# Designing a minibinder against a clostridial core-binding domain protein

A tryptophan sits on a strand at the binding site of our target, a core-binding (CB) domain-containing protein from Clostridia. Its broad aromatic ring offers a surface for other side chains to rest on. The site also includes a group of glutamates, a helix bearing both charged and nonpolar residues, and a short loop.

The target sequence is: MVKPEHFTDCAKQFLGKYASKVKEKTLKRYERDLTLFYLYLESYGNEDARDLSWYHIEEFFSWWYLRRYTGCSLSGARGIFATLRKFCSWLDEQGIAGLNQTWNQKECRILKGNVERILTWEKEVAVRRSSDSEYWLEQEMEEAEVAEGCFRVINTFQDKGALRDLGDDSAYIVRFMGLISDYIKPGDIISAALCRDDRGLYVNDNIVWFFYPPTASSYIR

The starting minibinder is: MDRRTRRKAALRLILILAPEYRQQRQNVASSSDDDDDDDKDDEIEEIIQTLLAAIRQVKQALD

Structure prediction before any mutation:
Amino acid sequence: MVKPEHFTDCAKQFLGKYASKVKEKTLKRYERDLTLFYLYLESYGNEDARDLSWYHIEEFFSWWYLRRYTGCSLSGARGIFATLRKFCSWLDEQGIAGLNQTWNQKECRILKGNVERILTWEKEVAVRRSSDSEYWLEQEMEEAEVAEGCFRVINTFQDKGALRDLGDDSAYIVRFMGLISDYIKPGDIISAALCRDDRGLYVNDNIVWFFYPPTASSYIR
Amino acid sequence: MDRRTRRKAALRLILILAPEYRQQRQNVASSSDDDDDDDKDDEIEEIIQTLLAAIRQVKQALD
Repeated sequence: MVKPEHFTDCAKQFLGKYASKVKEKTLKRYERDLTLFYLYLESYGNEDARDLSWYHIEEFFSWWYLRRYTGCSLSGARGIFATLRKFCSWLDEQGIAGLNQTWNQKECRILKGNVERILTWEKEVAVRRSSDSEYWLEQEMEEAEVAEGCFRVINTFQDKGALRDLGDDSAYIVRFMGLISDYIKPGDIISAALCRDDRGLYVNDNIVWFFYPPTASSYIR
Repeated sequence: MDRRTRRKAALRLILILAPEYRQQRQNVASSSDDDDDDDKDDEIEEIIQTLLAAIRQVKQALD
């Protein structure tokens, strides 16, 4: 008999297995994390646990979590990485999917580090806004904005970087102004405006709308 | 309304939000009748997360 392989049924079985093995607080975190991940899967019609792959894990963390989930956080991301690793291991034990090769430990470490760095930047910007008595209103930018798009960071040096527009392949040299200069790395992707002043092109924290890890390039939409 | 105009409106909305969260943060920082800084840090963290969620909602509405 082929059992239903619906993600929610698998999640319920996983939670049942761990109900006596972990503290109630930990079990509730597993449930919350799997519920959130299912929200991502359901949005794209991927309800069969047999179809779960590293592609889904990578897309969730590289793009959906950062772009679509307003509740994302550094601590939340850490928890969900741990929950999904354990859940995928359990699916392998049950023989439900060929996931024993889909959870890539090396790629997970890299992705996790990048997501944590990006969420740390976003938190630090919010801290600055909520603690600084300076006026945070940016100046009128209508005459200053020269481009807008989704850019891959090709290289950085000090507070400068080379960007390439993912849409039309245009290249730009910019100054990173503000906290972003401490967090941006080669390979990263930003959805941003590029502005001009008397020293050339720049990007500051206020005109970065979204900040993605390198692995997001296949998923941005 | 074009994207640049929407972006300016979004940044102005974020500016309106910031003073309320700054005041809440200051109230937490000044209100202590014990030495448990961990409780203060947790409340400040929640305030920051609420601000982040509000900013993200504004940013997501642009697309």

All structures and outcomes here are computed predictions, and none has been tested in the laboratory.

The binder has 63 residues, so any higher residue number belongs to the target. Binder helix 1 presents R3 and R7 to the acidic patch formed by target E145 and E148. Helix 2 runs past the target helix around E122 and A126, then the loop from T70 to C72. Both binder helices touch the tryptophan, W209. Each step makes substitutions in the best design so far and is compared with it.

## Step 1: K59N

Binder K59, near the end of helix 2, lies against target W209 and hydrogen bonds to the backbone of V208. Replacing it with asparagine is predicted to be deleterious, so lysine stays. The variant cannot be placed reliably on the target, leaving its contacts unknown. Asparagine is shorter and uncharged, and may be unable to reach across the ring to the backbone.

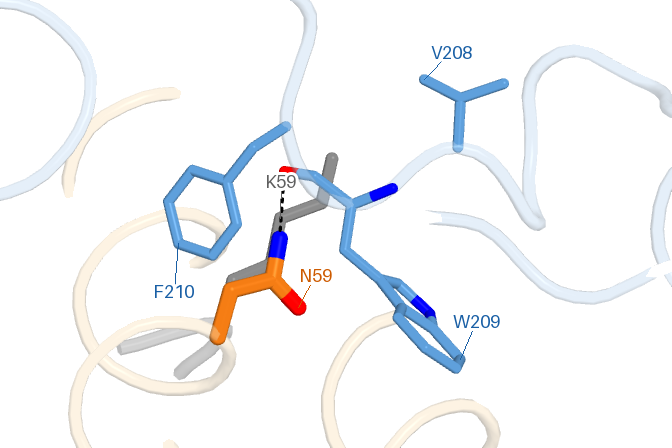
K59N beside target V208, W209 and F210, with the old side chain in gray, the new one in orange and target residues in blue. The close-ups each come from a single predicted structure, whose polar contacts are dashed; some don't hold up in repeat predictions, and the text doesn't count them.

## Step 2: K59N and Q60S

The same substitution now comes with serine in place of binder Q60, which hydrogen bonds to the backbone of target R67 and touches R68 and F210. The pair is predicted to be deleterious and is dropped. No dependable binding geometry emerges. Shortening both side chains may loosen this end of helix 2, though the share due to Q60S is unclear.

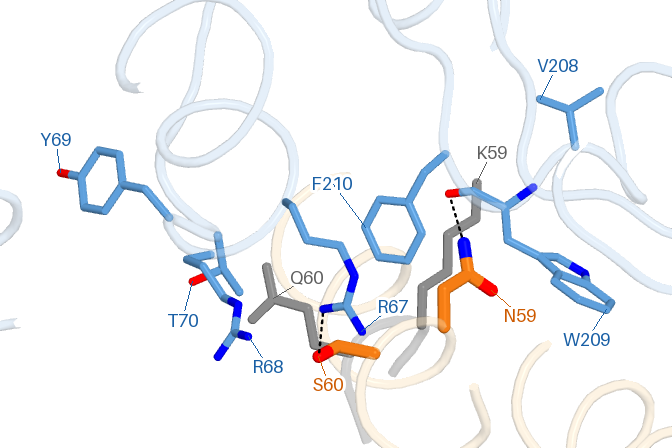
K59N and Q60S with target R67, R68, W209 and F210.

## Step 3: K59M and L62W

Binder K59 and L62, which both rest on target W209, become methionine and tryptophan. This combination is predicted to be strongly deleterious, and neither change is kept. The modelled arrangement is uncertain. Methionine has roughly lysine's length but lacks its charged hydrogen bond donor, while tryptophan might crowd W209. Either could contribute.

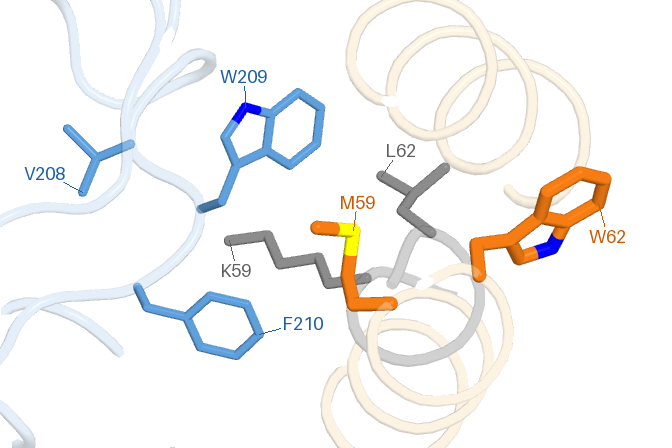
K59M and L62W near target V208, W209 and F210.

## Step 4: R56E

On binder helix 2, R56 forms a salt bridge with target E122 and lies along T70 and C72, hydrogen bonding to their backbone. Glutamate here is predicted to be strongly deleterious, so arginine remains. There is no trustworthy complex to inspect, but the chemistry suggests a reason: glutamate would repel E122 and cannot donate hydrogen bonds to the loop's carbonyls.

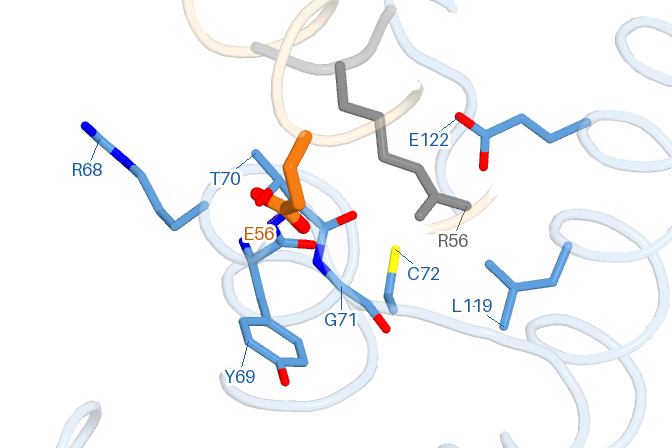
R56E, overlaid on the earlier design, with target T70, C72 and E122.

## Step 5: K8Y and I48A

Tyrosine replaces binder K8, which touches target E142 from helix 1, and alanine replaces I48, which touches target V127 from helix 2. The predicted effect is deleterious, and the starting design stands. Where the variant sits is unresolved. It may suffer from losing a positive charge near acidic residues, from losing nonpolar bulk against V127, or from both.

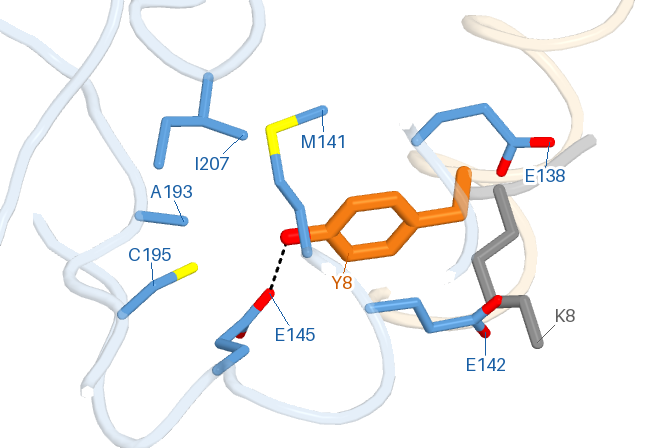
K8Y among target M141, E142 and E145.

## Step 6: R7Q

Binder R7 on helix 1 pairs its charge with target E145 and E148 while leaning on W209. A change to glutamine is predicted to be deleterious and is not retained. The new contacts cannot be read with confidence. Glutamine can still hydrogen bond, but a neutral amide is probably a poorer partner for this acidic patch.

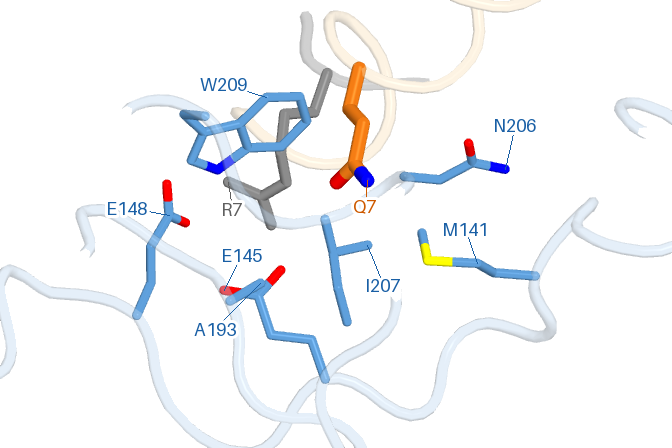
R7Q with target E145, E148 and W209.

## Step 7: L15K and Y21A

On binder helix 1, lysine replaces L15, which touches target L137, and alanine replaces Y21, which has no consistent target contact. Together they are predicted to be beneficial, and the variant becomes the best design so far.

K15 lies against target W136 and forms a salt bridge with E140, while A21 only grazes S130. Binder I14 also gains contact with W136, and I48 with A126. Lysine plausibly suits this spot because its carbon chain can meet the ring while its tip reaches the acid. Removing the tyrosine could also help the helices settle, so neither substitution can take the credit alone.

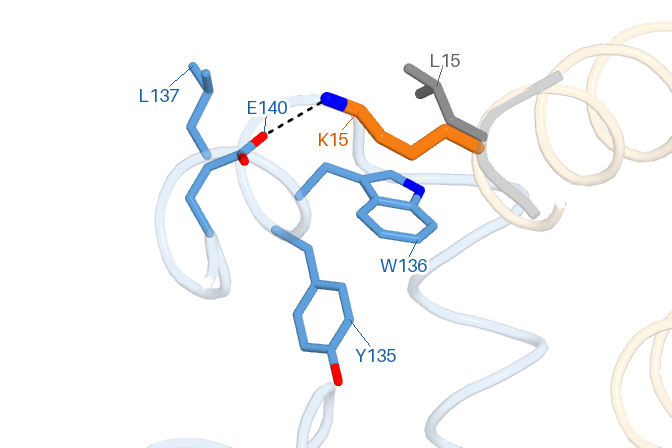
L15K beside target W136, L137 and E140.

## Step 8: K59N

Asparagine is tried at position 59 of the updated binder. Here K59 rests on target W209 and hydrogen bonds to the backbone of V208 and W209, but also sits near the positive charge of target R129. The substitution is predicted to be strongly deleterious and is discarded. No reliable placement is found. Lysine's contacts with the target appear to outweigh any repulsion from R129.

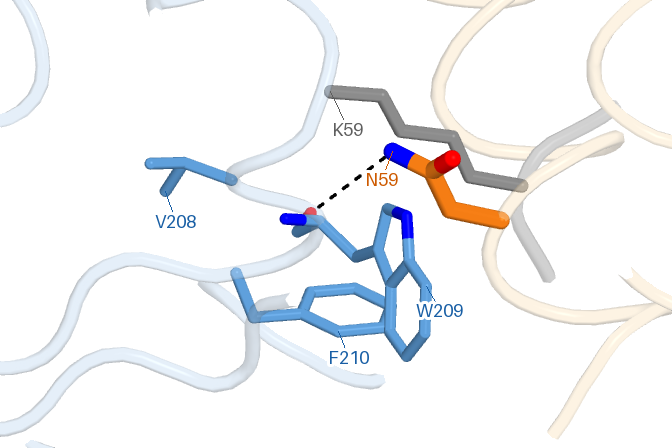
K59N with target V208, W209 and F210.

## Step 9: A18S and A53V

Binder A18, against target R129 and W136, becomes serine. On helix 2, A53, which only brushes target T70, becomes valine. The pair is predicted to be beneficial, and both are carried forward.

S18 keeps the same neighbours, V53 rests against T70, and binder Q49 gains hydrogen bonds to the backbone of target G71 and C72. The larger valine may seat helix 2 better against the loop, although its effect is not separated from that of serine.

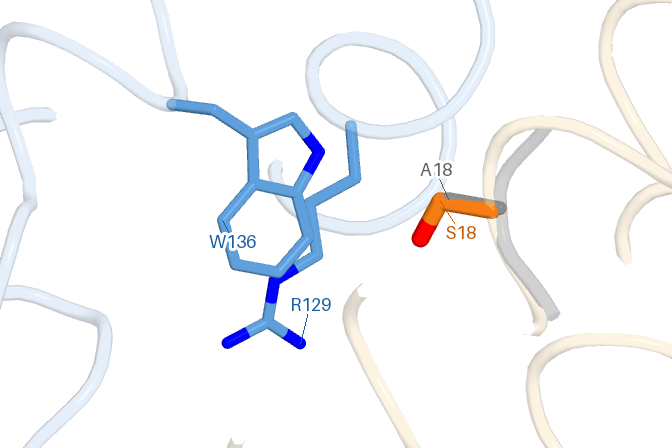
A18S next to target R129 and W136.

## Step 10: R22D and K59Y

Aspartate replaces binder R22, which touches target S130 and hydrogen bonds to its backbone. Tyrosine replaces K59, which contacts target V208, W209 and F210. The outcome is predicted to be strongly deleterious, so both basic residues stay.

D22 touches S130 and S131, and Y59 lies on W209 and F210 with a hydrogen bond to R129, but neither bonds to the target backbone. Although binder S18 gains contact with S130, R4 loses its salt bridge with E145, A10 leaves W209, and R25 loses its bond to the V127 backbone. Aromatic contact seems insufficient to make up for these losses.

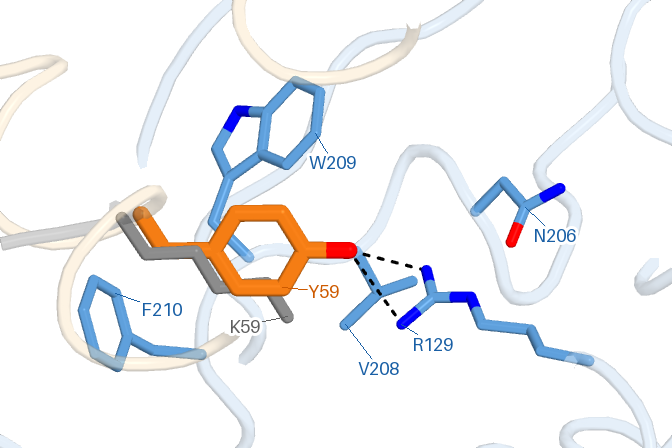
K59Y among target R129, V208, W209 and F210.

## Step 11: R22K and Q49E

Binder R22, bonded to the backbone of target S130, now becomes lysine. Binder Q49, bonded to the backbone of G71 and C72, becomes glutamate. These substitutions are predicted to be deleterious and are set aside.

K22 still touches S130 but lacks the hydrogen bond, and E49 has no lasting contact. Similar residues can differ where it matters: glutamate lacks glutamine's donor group, and lysine offers less varied bonding geometry than arginine. Either difference may explain the result.

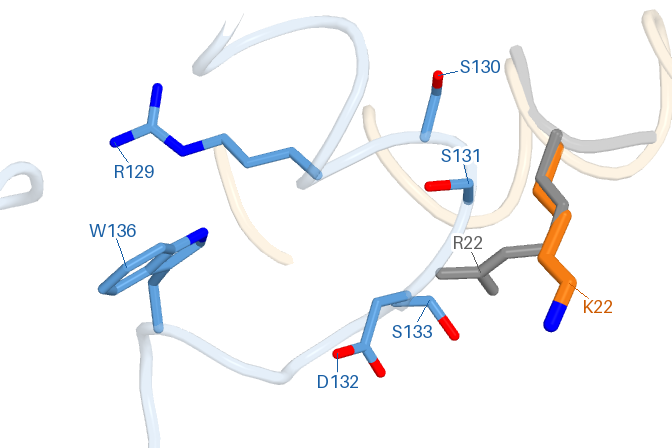
R22K near target R129, S130 and S131.

## Step 12: R7Q and I48G

Glutamine replaces binder R7, the partner of target E145, E148 and W209, and glycine replaces I48, next to target V127. A strongly deleterious effect is predicted, and the pair is dropped. The complex is too uncertain to give contacts. R7Q was already unfavorable alone in the starting design, and glycine may add to the cost by removing a nonpolar contact and destabilizing helix 2.

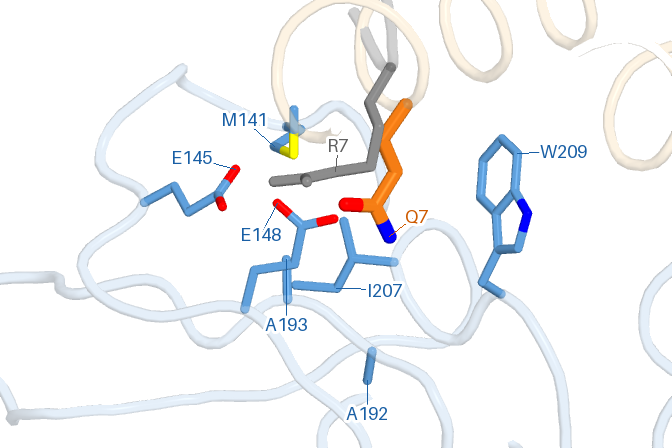
R7Q beside target E145, E148 and W209.

## Step 13: A10L and Q57L

Leucine replaces both binder A10, which touches target W209, and Q57, which touches target T70. The variant is predicted to be deleterious and is not kept. Each leucine retains the old partner, but binder R4 loses its salt bridge with E145. Extra bulk at position 10 might shift helix 1, though the contacts do not settle the cause.

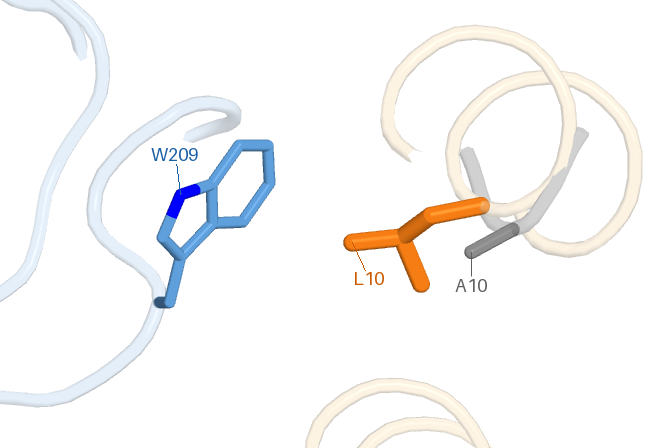
A10L against target W209.

## Step 14: K15E and L51F

Binder K15, which touches target W136 and pairs with E140, becomes glutamate. On helix 2, L51, against target A126, becomes phenylalanine. Together they are predicted to be strongly deleterious, leaving the best design so far unchanged. The variant has no well-defined position on the target. Glutamate may be repelled by E140, and a rigid ring may fit poorly against the target helix.

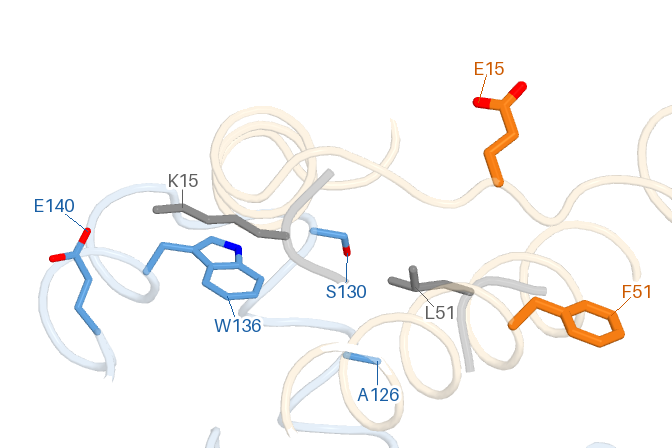
L51F and K15E, overlaid on the earlier design, with target A126, S130, W136 and E140.

## Step 15: R7Y

Tyrosine takes the place of binder R7, between target W209 and the acidic E145 and E148. This single substitution is predicted to be strongly deleterious, and arginine is retained. Its new contacts cannot be assigned reliably. Tyrosine could in principle lie on tryptophan, but like glutamine it has no positive charge, which suggests that the salt bridges matter here.

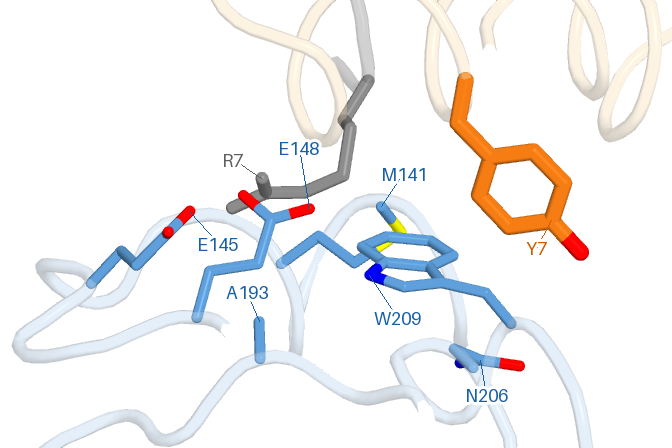
R7Y with target E145, E148 and W209.

## Step 16: S18Y

Binder S18 on helix 1 touches target R129 and W136. Changing it to tyrosine is predicted to be beneficial, and this variant becomes the best design so far.

Y18 both lies against R129 and hydrogen bonds to it, and binder Q60 gains contact with T70. A ring tipped with a hydroxyl probably complements arginine better than a small side chain does. The gain comes even though positions 14 and 18 no longer touch W136 and K15 loses its salt bridge with E140, so those contacts appear dispensable here.

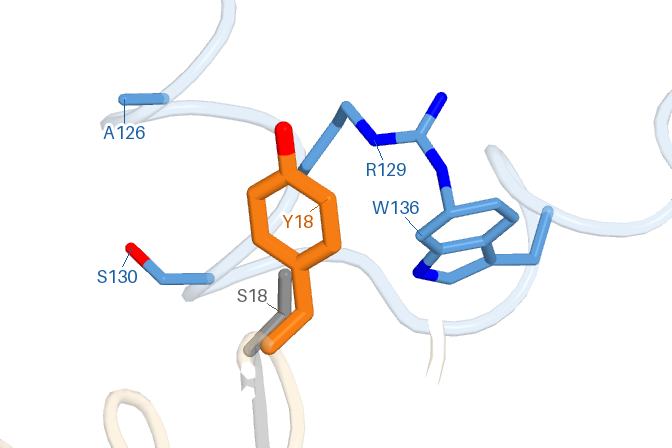
S18Y among target A126, R129, S130 and W136.

## Step 17: I48L

Binder I48, resting on target A126 and V127, is exchanged for its isomer leucine. The exchange is predicted to be deleterious, so isoleucine stays.

L48 touches only V127. Binder L51 also loses A126, and R22 loses its hydrogen bond to the R129 backbone, while Y18 gains contact with A126 and R25 bonds to S131. Isoleucine's branching close to the backbone may fit this face of the target helix better.

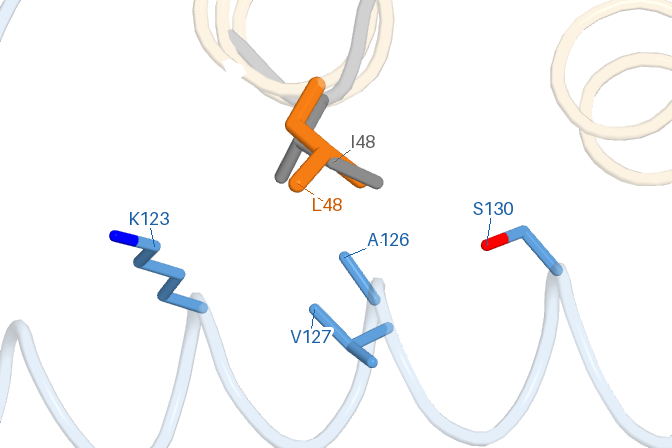
I48L beside target K123, A126, V127 and S130.

## The resulting design

The best design overall comes from step 16 and carries L15K, A18Y, Y21A and A53V relative to the start. It is predicted to be far better than the starting design, with a confidently modelled interface.

Its sequence is: MDRRTRRKAALRLIKILYPEARQQRQNVASSSDDDDDDDKDDEIEEIIQTLLVAIRQVKQALD

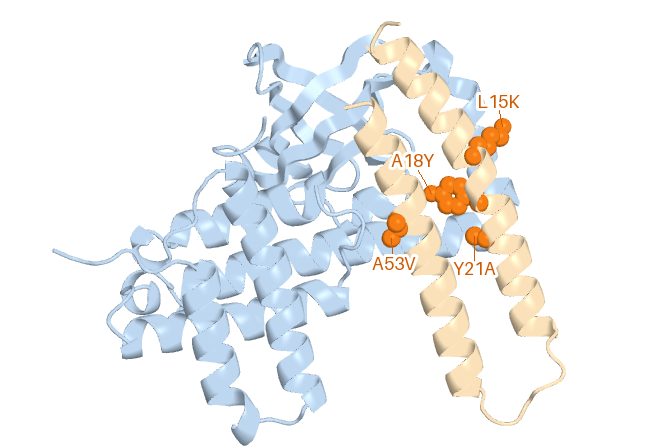
The whole final complex, with the target in pale blue, the binder in pale orange and the side chains that differ from the start as orange spheres.

## What this target wants from a binder

The predictions favor long, positively charged side chains at binder positions 7, 56 and 59, each supported by single substitutions. R7 joins target E145 and E148 to W209, R56 links E122 to the backbone of T70 and C72, and K59 lies on W209 while bonding to its backbone.

Along the target helix, they favor tyrosine at binder position 18 against R129, and isoleucine at 48 against A126 and V127. Support is less direct for valine at 53 against T70, for the backbone-bonding R22 and Q49, and for K15 with A21, because these were changed only in pairs.

The predictions argue against removing the charge at 7 or 59, reversing it at 56, or reshaping the side chain at 48. Pairs that shrink position 48, place acids at 15, 22 or 49, or add bulk at 10, 51 or 62 also fare worse. Overall, the modelled site favors side chains that lie along its surface and end in a group matched to a nearby charge or hydrogen bond partner.